Antibody Fv variants against prefoldin subunit alpha

The target was prefoldin subunit alpha from Syntrophoarchaeum: MGGNIDREKIQGMIARLRQLQVQTESYTHQIAAVQASLTDHEKAIQTLSAVEKMDEGGELLVSVGAGAAIYATLARRDKVIIGLGGGVSAEKNLKEAVEILTKRQEELSESHKRLTEMLANVEAEAQKIEREMQAISAQIEQQRQG

The starting antibody Fv, numbered sequentially along each chain, was: VH: QVQLQESGPGLVKPSETLSLTCTVSGFPAFFMEIHWVRQAPGKGLEWLGVINPEEETDYNTPFTSRLTISVDTSKNQFSLKLSSVTAADTAVYYCARFFFPKLSHWGQGTLVTVSS VL: EIVLTQSPDFQSVTPKEKVTITCRASQSVDPYFHWYQQKPDQSPKLLIKHVSLPESGIPSRFSGSGSGTDFTLTINSLEAEDAATYYCQQHDSYPFTFGQGTKLEIK

The predicted pose of the binder on its target:
Amino acid sequence: MGGNIDREKIQGMIARLRQLQVQTESYTHQIAAVQASLTDHEKAIQTLSAVEKMDEGGELLVSVGAGAAIYATLARRDKVIIGLGGGVSAEKNLKEAVEILTKRQEELSESHKRLTEMLANVEAEAQKIEREMQAISAQIEQQRQG
Amino acid sequence: QVQLQESGPGLVKPSETLSLTCTVSGFPAFFMEIHWVRQAPGKGLEWLGVINPEEETDYNTPFTSRLTISVDTSKNQFSLKLSSVTAADTAVYYCARFFFPKLSHWGQGTLVTVSS
Amino acid sequence: EIVLTQSPDFQSVTPKEKVTITCRASQSVDPYFHWYQQKPDQSPKLLIKHVSLPESGIPSRFSGSGSGTDFTLTINSLEAEDAATYYCQQHDSYPFTFGQGTKLEIK
């Protein structure tokens, strides 16, 4: 077709596709981090809800990492420690703690939804550019044959 | 629509060089990152190597001394050469286009048998 | 090299039942992890990208989960057309590697 113009257009499309790939990688990494935090919050809420139903002195397992756990007894169930961020923790009753964790979980879910939508938009733009490049390639091939 | 088609000899003698081509239609080869993957009969998938649009290559460790991957943009074709073949190199060979995040288009595969 | 180990190698399953396939990586590949389906005499087909994101056109019965080194493919209600070999794959670093495969057959 028109030599240098087609070449510049194609190079611009390649550059944009590379930008979209970088965005996809970033959103994907953020989605994975949010999902990991959602899983942690779900486990914490389940654990605290179960503690609420236990008598003090009840036996439980405490994970110490690497698939290992120790037996422990529940000394208190009226208060728990909740991280507030920045290395700060607070003592809260079980109900307050579950409320805090549930609110954080809702915020994480909203972030997950927004990030997934952003990723879908990036993928849609990349597909559009790919279709445009395929059309240009078909024109070039047709001209070579004619 | 992008299409990939592998072609080459169905039979190669031991110690010789296996040569395959991957012909591309519907998209220019000079924009493509192509990976080669093989599958021995009844076995799993084995990644061989890659060539990117800058014509830089990376080969799986067992193949670094025997494998060459190249592109001829004027013919819209990619090539694979594997030297000093043995019966262990008998496999279906695939070329596949990588477009982040996936191997998005695969050829149909071509069987190469290494036998006397 | 990042080794991917799938389990089980083979499974014969009654239609409509739930199927679970696991894949363990020798180091973290999250999120650069995919599941592929390969039917007899066909090239592989992407099912799930980035651990848990279905490819366009993949039936909702397929789902992926996991993080870090431990990943799972789930088929919630197996259909006859799902008879195939399934591979996990990482593209976190070269060489790209695949799991050894899990063959599903229908009883």

All complexes were modelled, and the binding outcomes drawn from them are predictions, not measurements.

Trial 1 made heavy P101L in CDR-H3, where the proline had no lasting contact with the target. The model expected binding to rise over the starting design, and this variant became the running best. The leucine packed against target T24 and E25. Nearby, heavy F30 gained target I14, and heavy F31 and F100 both gained target L17 while losing I10 and E25, respectively. Leucine probably reached a helical surface that the compact proline could not, although freeing the loop backbone may also have helped.

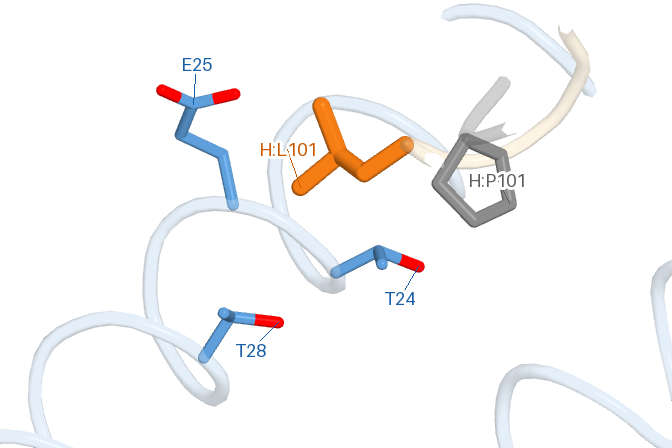
Heavy P101L beside target T24, E25 and T28, with the old side chain gray, the new one orange and target residues blue. The close-ups each come from a single predicted structure, whose polar contacts are dashed; only those that persist from model to model count as bonds in the text.

Trial 2 made light P31N in CDR-L1, where the proline rested on target T28, H29 and A32. The predicted verdict was a binder equivalent to the running best, so proline stayed. The asparagine hydrogen-bonded to target T28 and H29 and still lay against H29, but lost A32. The new polar bonds may have only made up for the lost packing.

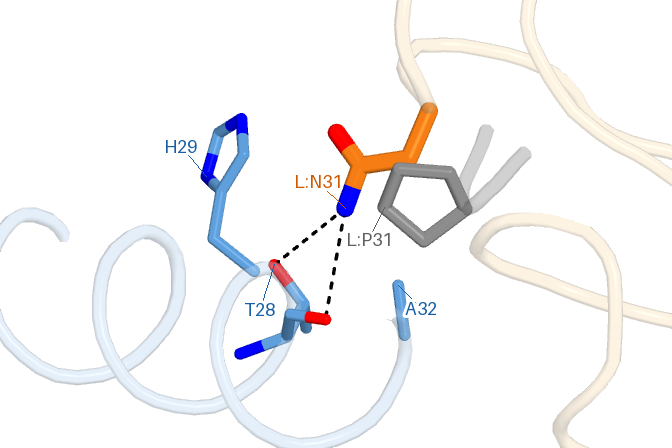
Light P31N with target T28, H29 and A32.

Trial 3 made light S52T in CDR-L2, where the serine grazed target Q35 and H112. Predicted binding moved in neither direction, and the mutation was dropped. The threonine packed against target Q35, but its extra methyl group apparently added too little to matter.

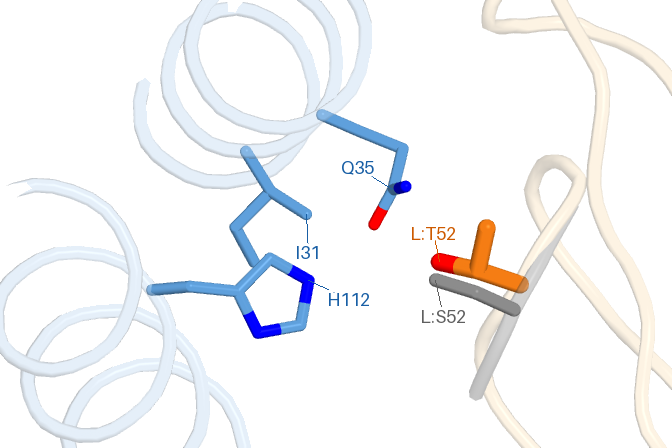
Light S52T with target I31, Q35 and H112.

Trial 4 made light K49N/H50S. The framework lysine formed a salt bridge with target E123, and the CDR-L2 histidine leaned on target T28. For this pair, the model expected binding to hold, and the running best stood. The asparagine made no consistent contact, and the serine only brushed target T28. Neither original contact seemed essential, perhaps because an exposed salt bridge gains little over interactions with water.

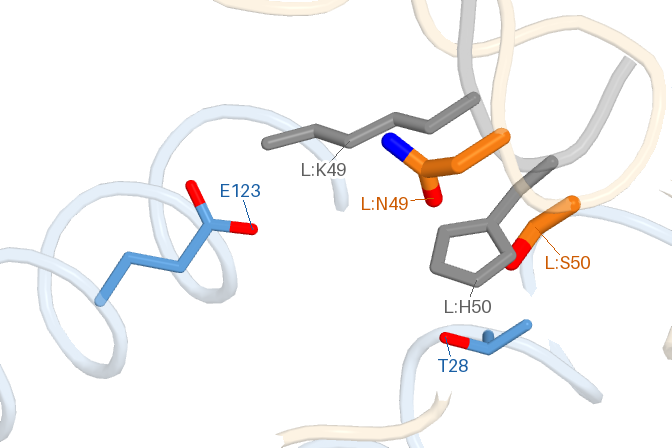
Light K49N/H50S with target T28 and E123.

Trial 5 made heavy F27I/light S52V. The CDR-H1 phenylalanine lay against target E130 and M133, while the serine skimmed target Q35 and H112. The variant was predicted to be an equivalent binder and was not kept. The isoleucine met target Q134 and the valine met target I31. The binder also shifted on the target, with heavy F99 and F100 gaining packing and light Y32 losing its hydrogen bond to target H29. These gains and losses may have cancelled.

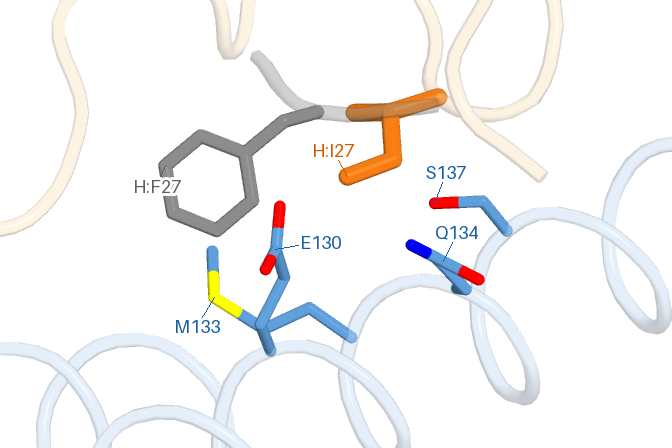
Heavy F27I with target E130, M133, Q134 and S137.

Trial 6 made light Y94L in CDR-L3, at a tyrosine with no persistent target contact. Computed binding stayed level with the running best, and tyrosine was retained. The leucine did not engage the target either, which probably explains the indifference.

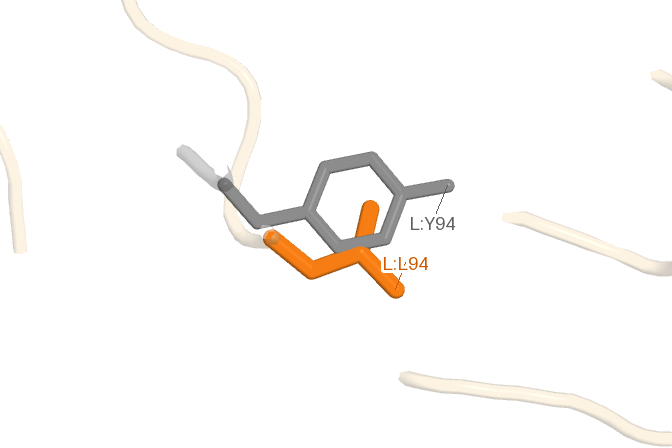
Light Y94L, with no target residue near enough to be drawn.

Trial 7 made heavy F31L in CDR-H1, where the ring sat against target I14 and L17. The model expected binding to hold, so the mutation was set aside. The leucine kept target I14 and exchanged L17 for M133, while heavy F30 lost its packing on target I14. This hydrophobic patch seemed to accept a smaller nonpolar side chain as readily as a ring.

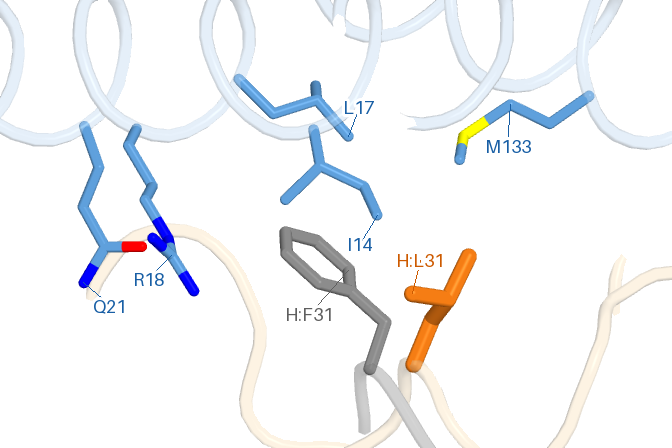
Heavy F31L with target I14, L17, R18, Q21 and M133.

Trial 8 made heavy G26N/F100N. The CDR-H1 glycine had a backbone hydrogen bond to target Q134, and the CDR-H3 phenylalanine nestled among target L17, L20, Q21, T24 and A126. The predicted verdict was an impaired binder, and the running best was unchanged. Heavy N26 only grazed target Q134, and heavy N100 made just glancing contact with target T24, E123 and A126. Putting a short polar side chain in a largely nonpolar site was a likely cause, but the lost glycine and its hydrogen bond could also have mattered, as neither mutation was tried alone.

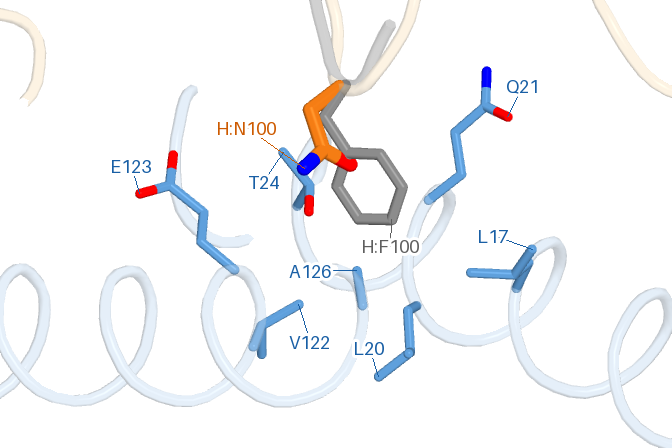
Heavy F100N among target residues including L17, L20, Q21, T24, E123 and A126.

Trial 9 made heavy F30V in CDR-H1, where the ring packed against target I14. Predicted binding went neither up nor down, and phenylalanine stayed. The valine had no regular target contact, and neighbouring heavy F31 traded target L17 for I10. The ring at heavy position 30 therefore appeared to contribute little.

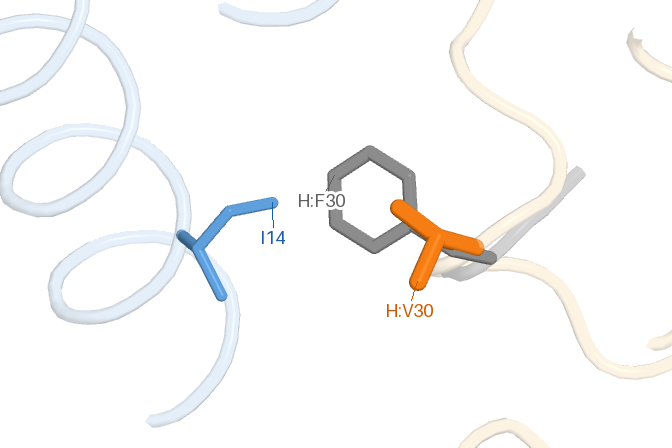
Heavy F30V with target I14.

Trial 10 made light L53V in CDR-L2, where the leucine was in only marginal contact with target I31, H112, T116 and L119. The model expected binding to rise by a large margin, and the mutation joined heavy P101L in the running best. The valine settled against target I31, and adjacent light S52 now packed against target Q35 and hydrogen-bonded to H112. The shorter, beta-branched side chain may have let the loop sit more snugly on the helices, so that its neighbour benefited too.

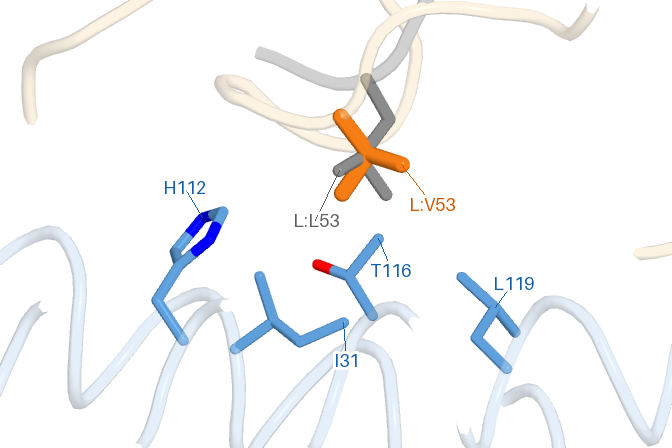
Light L53V with target I31, H112, T116 and L119.

Trial 11 made heavy F27Y, at the ring lying on target E130 and M133. The variant was predicted to be equivalent to the new running best and was not carried forward. The tyrosine kept the same partners, suggesting that its hydroxyl added little. Elsewhere, heavy Q1 gained a backbone hydrogen bond to target Q134, and light E55 came near the similarly charged target E123.

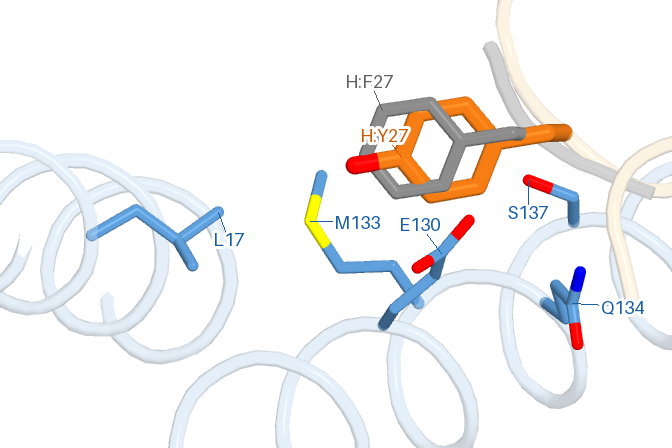
Heavy F27Y with target L17, E130, M133, Q134 and S137.

Trial 12 made heavy F30Y, at a ring that by then only skimmed target I10 and I14. Computed binding showed no clear movement, and the running best stood. The tyrosine just brushed target I10, consistent with a position on the rim of the interface.

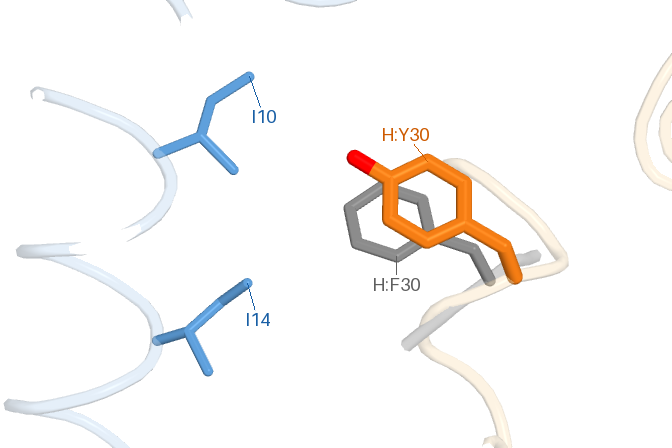
Heavy F30Y with target I10 and I14.

Trial 13 made heavy F31I, replacing the ring that contacted target I14 and L17. The model expected binding to hold, and phenylalanine was retained. Like the earlier leucine, the isoleucine packed against target I14 and M133. Exact shape seemed unimportant among these hydrophobic side chains.

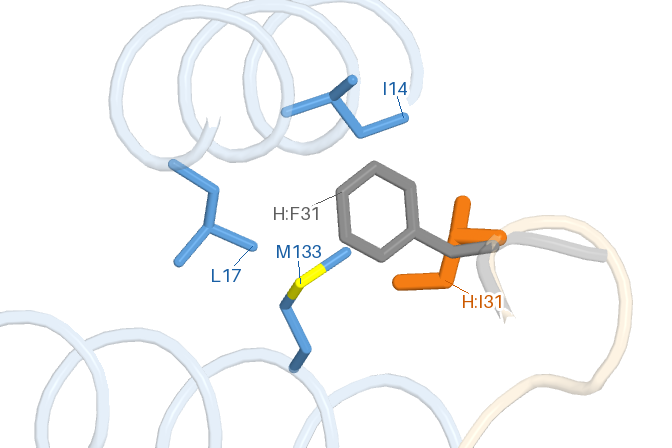
Heavy F31I with target I14, L17 and M133.

Trial 14 made heavy F99T/F100L in CDR-H3. Heavy F99 lightly touched target L17, while heavy F100 packed against target L17, L20, Q21, T24 and A126. The predicted verdict was an improved binder, and both mutations entered the running best. The threonine grazed target E130, and the leucine lay against target Q21, T24 and E123. Heavy L101 gained target T28, and heavy F31 exchanged target L17 for I10. Shedding the bulky rings may have let the loop fit better, with leucine preserving packing that asparagine had not supplied. Neither mutation could be credited separately.

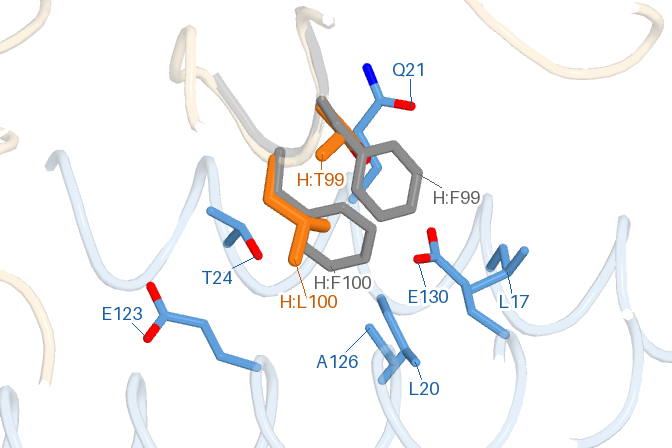
Heavy F99T/F100L with target L17, L20, Q21, T24, E123, A126 and E130.

Trial 15 made heavy L103F in CDR-H3, where the leucine had no sustained contact with the target. Predicted binding stayed level, and leucine was kept. The phenylalanine made no lasting contact either, so the added bulk presumably lay outside the interface.

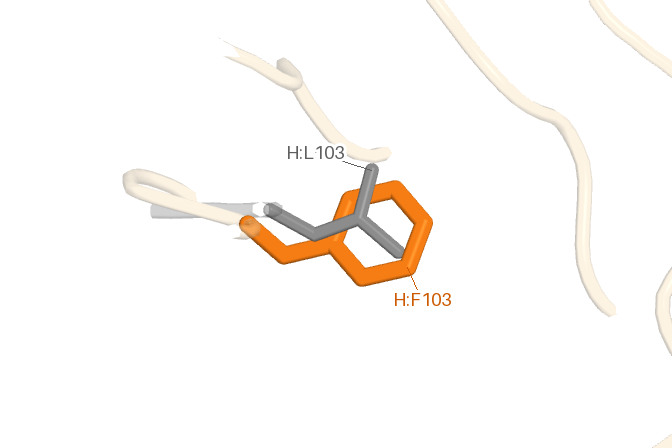
Heavy L103F, with no target residue near enough to be drawn.

The best design overall carried heavy F99T/F100L/P101L and light L53V. It had a confidently modelled interface and was predicted to bind far better than the start. Its sequence was: VH: QVQLQESGPGLVKPSETLSLTCTVSGFPAFFMEIHWVRQAPGKGLEWLGVINPEEETDYNTPFTSRLTISVDTSKNQFSLKLSSVTAADTAVYYCARFTLLKLSHWGQGTLVTVSS VL: EIVLTQSPDFQSVTPKEKVTITCRASQSVDPYFHWYQQKPDQSPKLLIKHVSVPESGIPSRFSGSGSGTDFTLTINSLEAEDAATYYCQQHDSYPFTFGQGTKLEIK

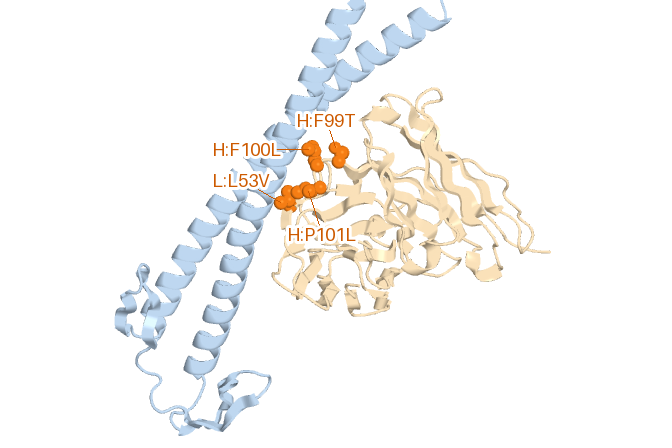
The whole final complex, with the target pale blue, the binder pale orange and the side chains that differ from the start as orange spheres.

Taken together, the predictions favored medium-sized nonpolar side chains fitted closely to the target's helices. The clearest cases were valine at light 53, against target I31, and leucine at heavy 101, against target T24, E25 and T28. Leucine at heavy 100, spanning target Q21, T24 and E123, was favored in combination with threonine at heavy 99. Around these, heavy F31 covered target I10, I14 and M133 from a position that also accepted leucine or isoleucine, and either phenylalanine or tyrosine at heavy 27 lay on target E130 and M133. Light P31 added packing, light Y32 hydrogen-bonded to target E25 and H29, and light S52 to target H112. Salt bridges joined heavy R97 to target E130, and heavy K102 and light K49 to target E123, although the light-chain bridge appeared dispensable. The predictions gave no reward for changes at heavy 30, heavy 103 or light 94, and they favored avoiding the paired asparagines at heavy 26 and 100, which gave up a backbone hydrogen bond and nonpolar packing.